# Nanobody edits against a TRASH domain-containing protein

The target was a TRASH domain-containing protein from Sulfolobaceae.

Target sequence: MQDPVCKMEVENTTPYRINYRGITYYFCSKGCLDEFKKNLTKYVSPADLNKKIDVKIVYCRPCKYMDRALNLARDILSYFEEVNVELVQGDRGILDIYVNDELVFSRYIEKRFPESEEILKSIGQKLQLARQS

Starting nanobody, numbered sequentially from 1: QVQLQESGGGLVQPGGSLRLSCTASESLSNALRLGWYRQISGKERELVARIMPLYGTIDYSDSVKGRFTITRDNTKNTVYLQMNSLKRGDTAVYYCNAIIKEYGRFVNIWGQGTQVTVSS

In silico complex, binder last:
């Protein structure tokens, strides 16, 4: 494996590694790992930046929305092999869903909970558009 | 629970054709995803072809584009994979897959697989 910062060859057993959008990057040192985290666009190719779709689900933990968020994440991961899901705890009734940092659903705006199918459709349409470009 | 049964596998020479069938025990007309996957010996299971009704696409892996065609017949509850111009690298166990919604939850259903062997 090659360290993307310093270009040195490293073993995949190194403790200095990060997963970004489903790709694991390996580093020779903490310094290279930290530099990578600070400057992702400098070291990650445009093709690798767009290889996977990132979904972020922000959910109100005190509102007990965790099961809803987990079920949605499972449906997304089951339906798409090329999508990553991040779950982020929030509060104050939030349930927000981002696809590649774009907000695609908000409980605050829609005043309801999402159905899995509408979220899957939004993700699929973004995948379809990316393939056409 | 819905059950999937594959058939049509076997031994074929390079350049030959096979048609795989996958028959469901219940209707597939409302399935959220229908597909064929394969497992080449020593590798992880990989996508071959899938139908994505929610946004109206059919996806093929790059290794089979132009050679394989997925179709379905809802009157027979059957999904087909037409495999043309077969290569030795297509040797694998082929699995039928469906994602359906039951009682508000997604259910991911797999068949037991059918062996395809491309050899002279």
């Amino acid at each position: 494996m090659q360290d993307p910062v310093c270009k040195m060859e490293v073993e995949n057993t190194t403790p200095y590694r990060i997963n970004y959008r489903g790709i694991t990057y390996y580093f020779c040192s903490k310094g290279c790992l930290d530099e990578f985290k600070k400057n992702l666009t400098k070291y990650v190719s445009p093709a690798d930046l767009n290889k996977k779709i990132d979904v972020k689900i922000v959910y109100c933990r005190p509102c007990k929305y965790m099961d809803r968020a987990l079920n949605l994440a499972r449906d997304i991961l089951s339906y798409f092999e090329e999508v990553n899901v991040e779950l982020v705890q929030g509060d104050r009734g939030i349930l927000d869903i981002y696809v590649n940092d774009e907000l695609v659903f908000s409980r605050y705006i829609e005043k309801r909970f999402p159905e899995s199918e509408e979220i899957l459709k939004s993700i699929g349409q973004k995948l379809q558009l990316a393939r056409q470009s | 629970q819905v059950q999937l049964q594959e058939s049509g596998g076997g031994l074929v020479q390079p350049g030959g054709s096979l048609r795989l069938s996958c028959t469901a025990s219940e209707s597939l007309s409302n399935a959220l995803r229908l597909g064929w996957y394969r497992q080449i010996s020593g590798k992880e299971r990989e996508l071959v072809a899938r139908i994505m009704p929610l946004y109206g696409t059919i996806d093929y892996s790059d290794s089979v584009k132009g050679r394989f065609t997925i179709t379905r017949d809802n009157t027979k509850n059957t999904v087909y994979l037409q495999m043309n111009s077969l290569k030795r690298g297509d040797t694998a166990v082929y699995y039928c897959n469906a994602i359906i919604k039951e009682y508000g939850r997604f259910v991911n259903i797999w068949g037991q697989g059918t062996q395809v062997t491309v050899s002279s």

Both the interfaces and the binding effects described here were computed, the effects by scoring modelled complexes; nothing was measured.

## CDR2 against the Y79 and G124 surfaces

The first mutant carried one CDR2 edit, L54->A. It was predicted to be strongly unfavorable for binding, so the starting sequence remained the best design so far. L54 had packed against the target's Y79, E117 and L120, all on helices. The new contacts could not be modelled reliably, but alanine's much smaller side chain probably left part of that surface uncovered.

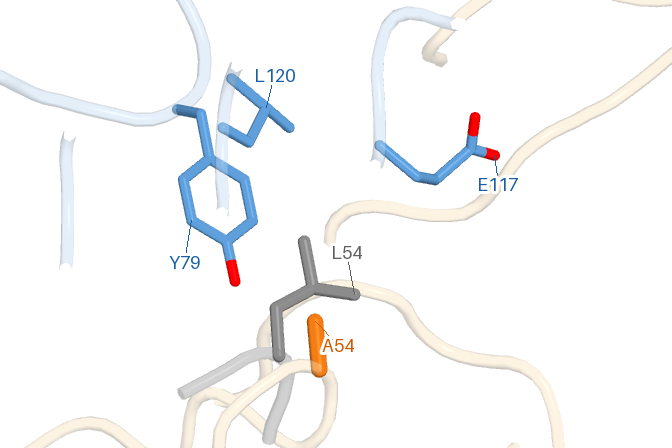
Close-up of L54->A, with the old side chain in gray, the new one in orange and the target's Y79, E117 and L120 in blue. Throughout, dashed lines are the polar contacts of just the one model drawn; only those that persist from model to model count as bonds in the text.

The next mutant combined two CDR2 edits, R50->L/Y55->N. Versus the best design so far, which was kept, it was probably a much weaker binder. R50 had formed salt bridges with the target's loop residues E81 and E82, although it also sat near the like-charged R131. Y55 had packed on F80 and G124. No dependable picture of the replacements emerged. Leucine cannot make a salt bridge, which may have contributed, but the two edits were not separated.

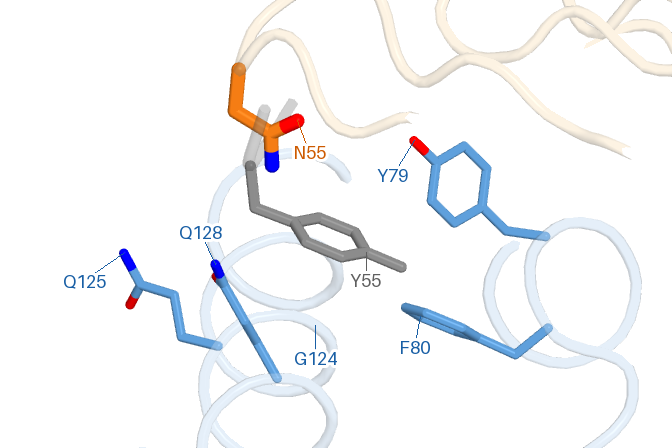
Close-up of Y55->N, laid onto the earlier design's pose, with the target's Y79, F80, G124, Q125 and Q128.

## CDR1, CDR2 and CDR3 around Y79 and R131

R33->N/D59->Y/I99->Q placed one edit in each CDR. The variant was annotated, by prediction, as strongly affinity-lowering, and it was not carried forward. R33 in CDR1 had packed on the target's Y79, hydrogen-bonded through its side chain to that residue's backbone, and formed a salt bridge with E81. D59 in CDR2 had paired with R131, and I99 in CDR3 had packed on Y79. The new interface was too uncertain to read. Losing two charged side chains that faced opposite charges is a plausible cause, though the share of each edit is unknown.

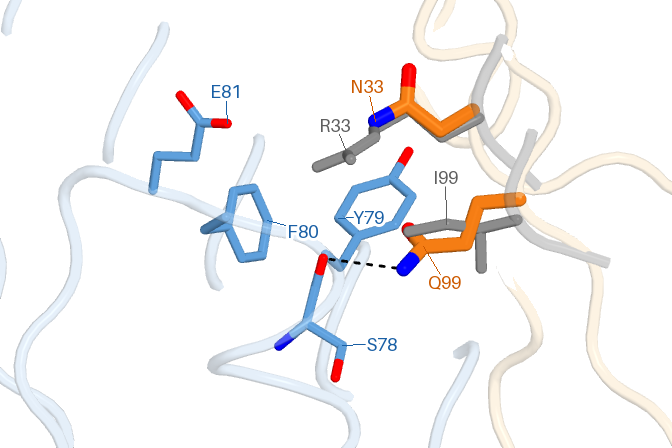
Close-up of R33->N and I99->Q, with the target's S78, Y79, F80 and E81.

The following mutant paired D59->Y in CDR2 with R105->Y in CDR3. Its predicted effect on binding, judged against the best design so far, was a reduction, and the earlier design stood. Y59 still packed on the target's R131 but no longer formed the salt bridge that D59 had made. R105 had sat near the like-charged R74, and Y105 made only slight contact there. Elsewhere, the binder's K101 lost its salt bridge with E115. The reduction may reflect this loss of charge pairing, which outweighed any relief near R74.

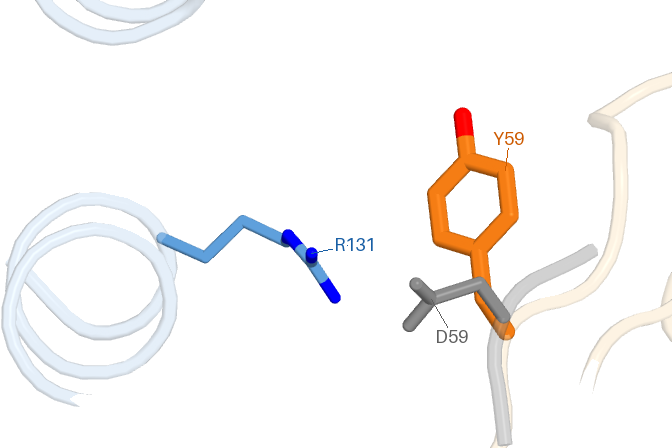
Close-up of D59->Y, with the target's R131.

Two CDR3 positions changed together in I99->Y/F106->V. Computationally, the binder carrying this pair bound unfavorably compared with the best design so far, which was retained. I99 had packed on the target's Y79, while F106 had covered D75, S116 and L120. The model did not settle on contacts for either new side chain. Valine is smaller than phenylalanine and may have covered less of the helical surface, but the effect of I99->Y cannot be told apart from it.

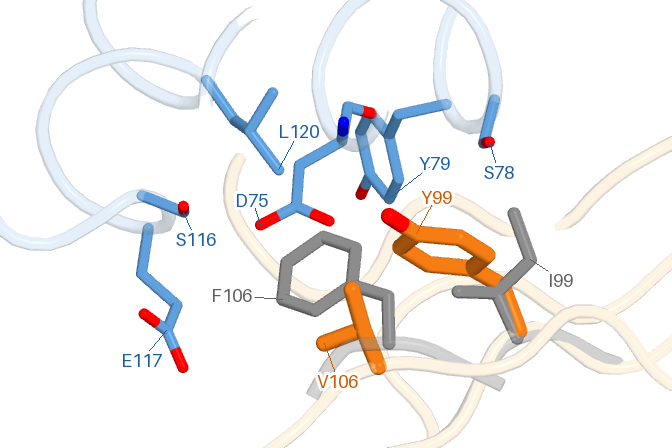
Close-up of F106->V and I99->Y, laid onto the earlier design's pose, with the target's D75, S78, Y79, S116, E117 and L120.

The next mutant changed neighboring CDR1 residues, L32->F/R33->P. Predicted affinity stood far below that of the best design so far, and neither edit was kept. The backbone of L32 had hydrogen-bonded with the target's Y79, and R33 had contacted both Y79 and E81. The altered contacts could not be placed with confidence. Proline has no charge with which to replace R33's salt bridge to E81, a likely but unisolated part of the loss.

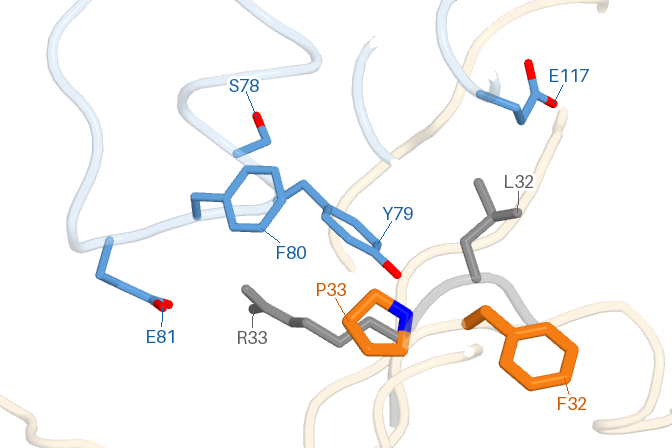
Close-up of R33->P and L32->F, laid onto the earlier design's pose, with the target's S78, Y79, F80, E81 and E117.

## CDR1 and CDR2 across Y79, E81 and G124

R33->K/M52->L/Y55->E joined one CDR1 edit to two in CDR2. The combination was predicted to be favorable for binding and became the best design so far, carrying K33, L52 and E55 forward. K33 kept the packing on the target's Y79 and the salt bridge with E81, and its side chain hydrogen-bonded with the backbones of S78 and Y79. L52 still packed on Y79. E55 gave up Y55's packing on F80 but hydrogen-bonded with Y79, packed on it and stayed against G124. R50 lost its salt bridge with E81 while keeping the one with E82. Retaining a positive charge at position 33 probably helped preserve the site, but the gain belongs to the trio.

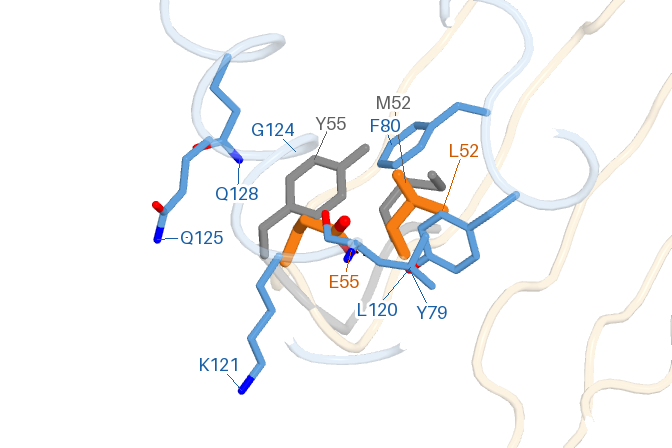
Close-up of Y55->E and M52->L, with the target's Y79, F80, L120, K121, G124, Q125 and Q128.

## CDR1 and CDR3 along the target's helices

L32->F returned, this time with F106->I in CDR3. Versus the best design so far, this mutant was probably a much weaker binder, and it was set aside. L32 had offered its backbone hydrogen bond to Y79, while F106 had packed on the target's D75, S116, E117 and L120. The new arrangement was not resolved. Isoleucine lacks phenylalanine's aromatic ring and may have replaced its broad packing poorly, but the pair leaves the cause open.

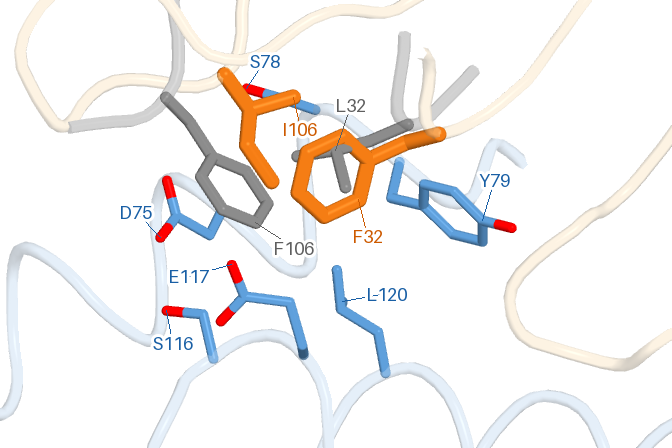
Close-up of F106->I and L32->F, with the target's D75, S78, Y79, S116, E117 and L120.

I99->S was tested alone in CDR3. The variant was annotated, by prediction, as strongly affinity-lowering, leaving I99 in place. That isoleucine had packed on the target's S78 and Y79. The serine's contacts could not be modelled reliably, but a small, polar side chain probably supplied less apolar packing against Y79.

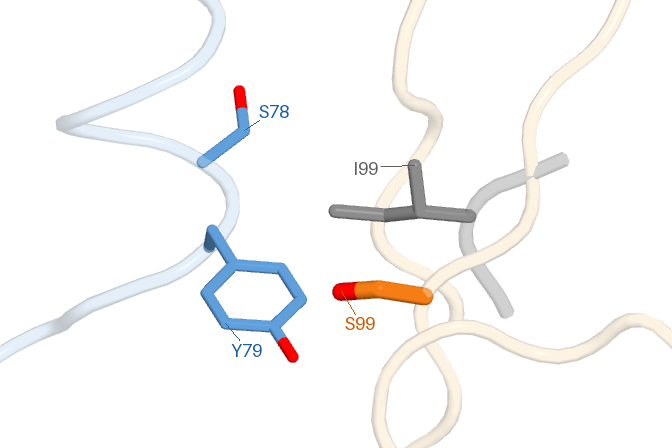
Close-up of I99->S, with the target's S78 and Y79.

F106->H was another single CDR3 edit. Its predicted effect on binding, judged against the best design so far, was an improvement, and H106 was carried forward. F106 had packed on the target's D75, S116, E117 and L120. H106 kept the packing on D75 and added a hydrogen bond with E117, while the contacts with S116 and L120 disappeared. A polar ring probably suited the acidic residues here better than a purely apolar one.

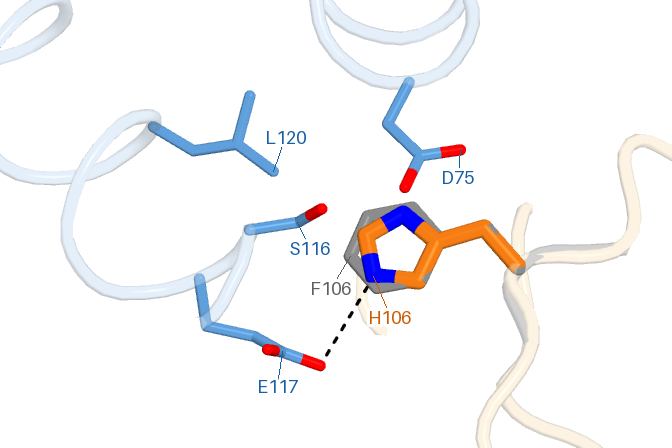
Close-up of F106->H, with the target's D75, S116, E117 and L120.

## CDR2 and CDR1 between the acidic loop and the helices

The next mutant carried R50->Q/L54->I in CDR2. Computationally, the binder bearing both edits bound far less favorably than the best design so far, which was unchanged. Q50 lost R50's salt bridge with the target's E82 and made only marginal contact with Y79. I54 retained packing on Y79, E117 and L120 and also reached K121. Elsewhere, K33 lost its hydrogen bond with the backbone of Y79, and I99 no longer packed on Y79. The missing charge at position 50 may have mattered most, though isoleucine's contribution was not isolated.

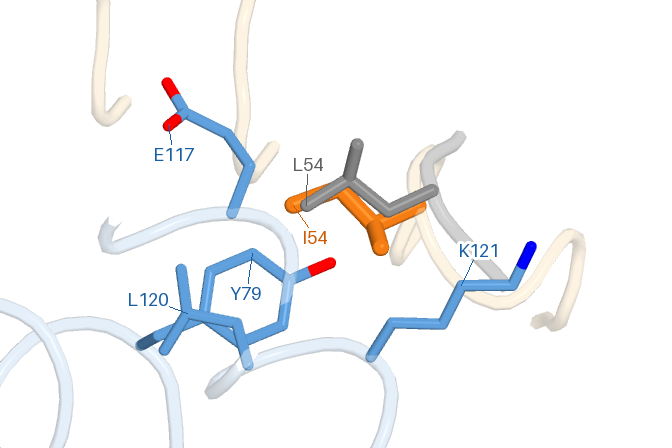
Close-up of L54->I, with the target's Y79, E117, L120 and K121.

L32->F was then tried by itself in CDR1. Predicted affinity stood far below that of the best design so far, so L32 was retained. The backbone hydrogen bond with the target's Y79 survived, F32 gained packing on E117, and H106 packed there as well. The listed contacts therefore do not explain the large loss.

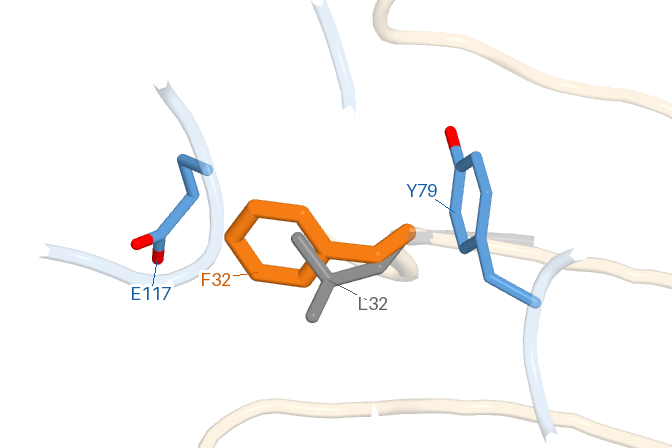
Close-up of L32->F, with the target's Y79 and E117.

## CDR2 and CDR3 beside G124 and Q128

E55->I in CDR2 was combined with Y103->R in CDR3. The pair was predicted to be favorable for binding, and both edits entered the best design so far. E55 had been packing on the target's G124; I55 packed on G124, Y79 and Q128. Neither Y103 nor R103 held a steady contact with the target. The wider apolar packing at position 55 is the more visible reason for the gain, although the two edits were never tested apart.

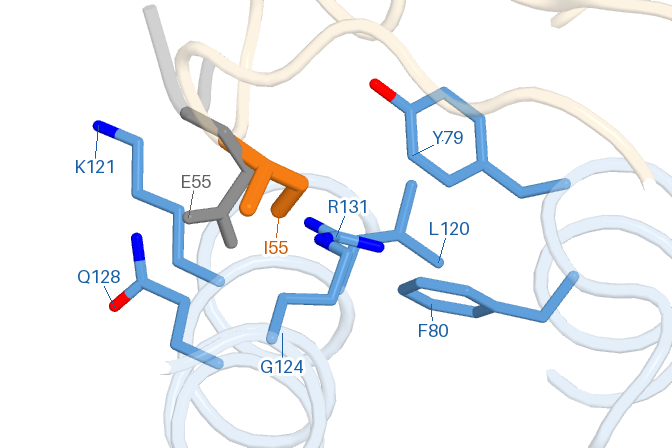
Close-up of E55->I, with the target's Y79, F80, L120, K121, G124, Q128 and R131.

L54->A was tested again, now in the updated binder. Versus the best design so far, it was probably a much weaker binder, and L54 stayed. Leucine had packed on the target's Y79, E117, L120 and K121, whereas A54 only grazed Y79 and K121. I55 also lost its packing on Y79. As before, the smaller side chain probably filled too little of this surface.

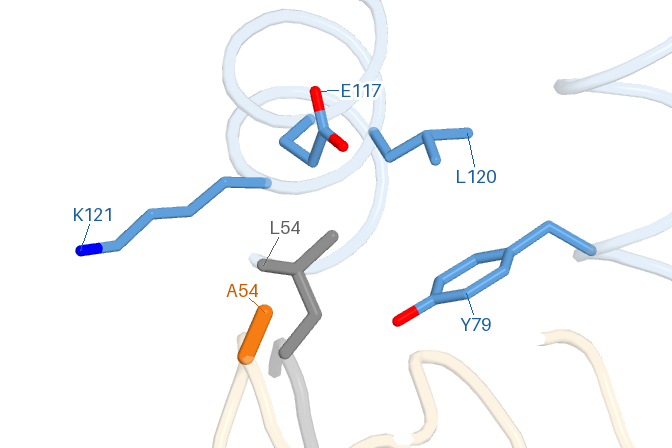
Close-up of L54->A, with the target's Y79, E117, L120 and K121.

## CDR1 and CDR2 from Y79 to Q128

The next mutant joined L32->Y in CDR1 to T57->N in CDR2. It was annotated, by prediction, as strongly affinity-lowering, and the earlier residues were kept. Y32 preserved the backbone hydrogen bond with the target's Y79 and gained packing on Y79 and L120. N57 formed a hydrogen bond with Q128, where T57 had made only slight contact. Against these gains, I55 stopped packing on Q128 and K101 stopped packing on E117. These modest losses do not clearly account for so large a drop.

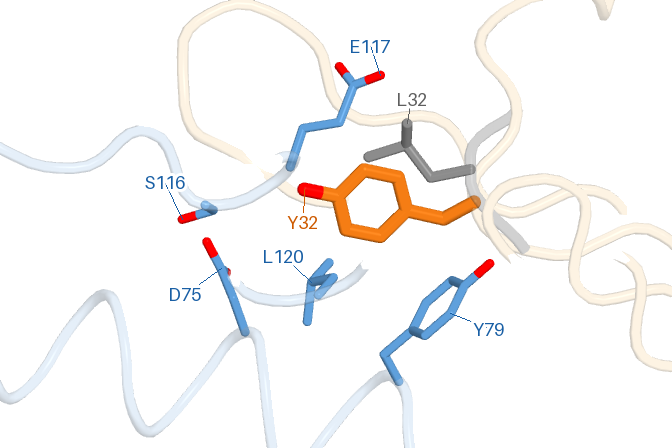
Close-up of L32->Y, with the target's D75, Y79, S116, E117 and L120.

L32->I/I55->E changed CDR1 and CDR2 together. The predicted effect on binding, judged against the best design so far, was a reduction, so L32 and I55 remained. I32 kept the backbone hydrogen bond with the target's Y79 and added packing on it. E55 hydrogen-bonded with Y79 and packed on Y79 and G124 but lost contact with Q128. Giving up apolar packing at position 55 may have contributed, but the change at position 32 clouds the comparison.

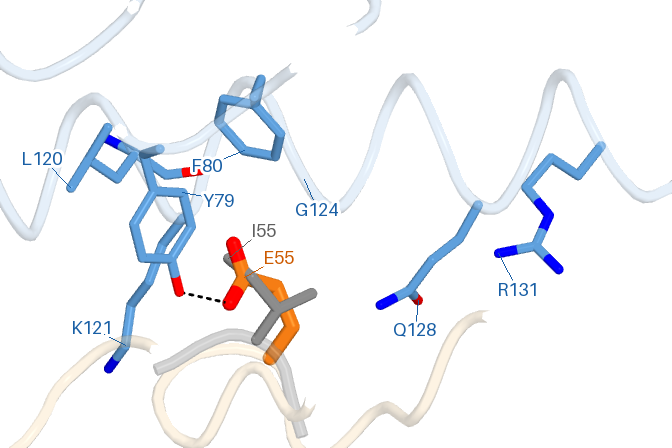
Close-up of I55->E, with the target's Y79, F80, L120, K121, G124, Q128 and R131.

## CDR2 and CDR3 against the acidic residues

R50->Y/L52->R/K101->R made two edits in CDR2 and one in CDR3. Computationally, the binder carrying all three bound unfavorably compared with the best design so far, and none was adopted. Y50 packed on the target's E81 but lost R50's salt bridge with E82. R52 made that salt bridge instead, yet lay near the like-charged R131. R101 preserved the salt bridges with E115 and E117 but not the packing on E117. Moving the positive charge from position 50 to 52 was apparently no adequate substitute, though the triple change prevents a firm assignment.

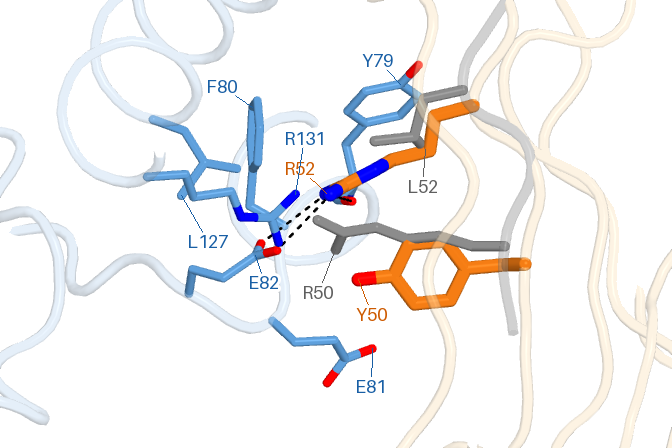
Close-up of L52->R and R50->Y, with the target's Y79, F80, E81, E82, L127 and R131.

## The assembled interface

The overall best was the mutant that introduced I55 and R103. Relative to the starting design it carried R33->K/M52->L/Y55->I/Y103->R/F106->H, and it was predicted to bind far better.

Best design: QVQLQESGGGLVQPGGSLRLSCTASESLSNALKLGWYRQISGKERELVARILPLIGTIDYSDSVKGRFTITRDNTKNTVYLQMNSLKRGDTAVYYCNAIIKERGRHVNIWGQGTQVTVSS

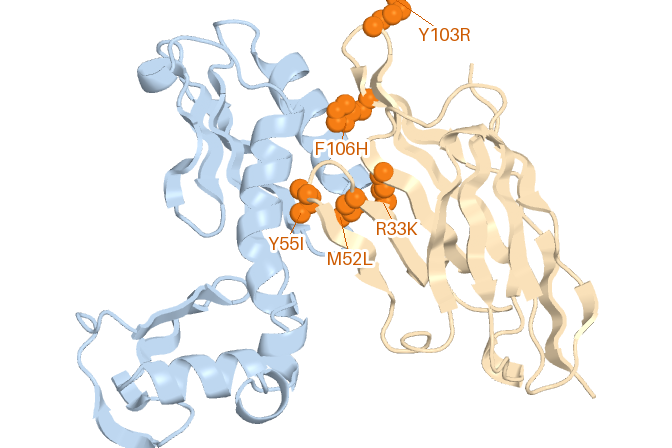
The whole final complex, with the target in pale blue, the binder in pale orange and the side chains that differ from the start as orange spheres.

## What this target wants from a binder

The predictions favored apolar packing around the target's Y79, framed by charges that match its acidic and basic residues. Position 54 gave the clearest lesson: leucine was favored, and alanine lost heavily both times it was tested alone. Position 99 also favored isoleucine; serine alone was much worse, and glutamine and tyrosine appeared only in losing combinations. At position 32, leucine was favored over phenylalanine in a direct test. Tyrosine and isoleucine also lost in company, for reasons the contacts leave unclear.

Positive side chains suited the acidic side of the site. Lysine at 33 and arginine at 50 faced E81 and E82, and lysine at 101 faced E115 and E117. Uncharged replacements at 33 and 50 appeared only in weaker predicted binders, always alongside other edits. Aspartate at 59 matched R131, and tyrosine there lost twice in combinations.

At position 106, histidine was directly favored over phenylalanine near D75 and E117. Isoleucine at 55 and leucine at 52 were supported less firmly, because their gains came in groups. The predictions advise against shrinking the side chain at 54, making position 99 small and polar, or placing phenylalanine at 32. They also urge caution about removing the charges at 33, 50 and 59.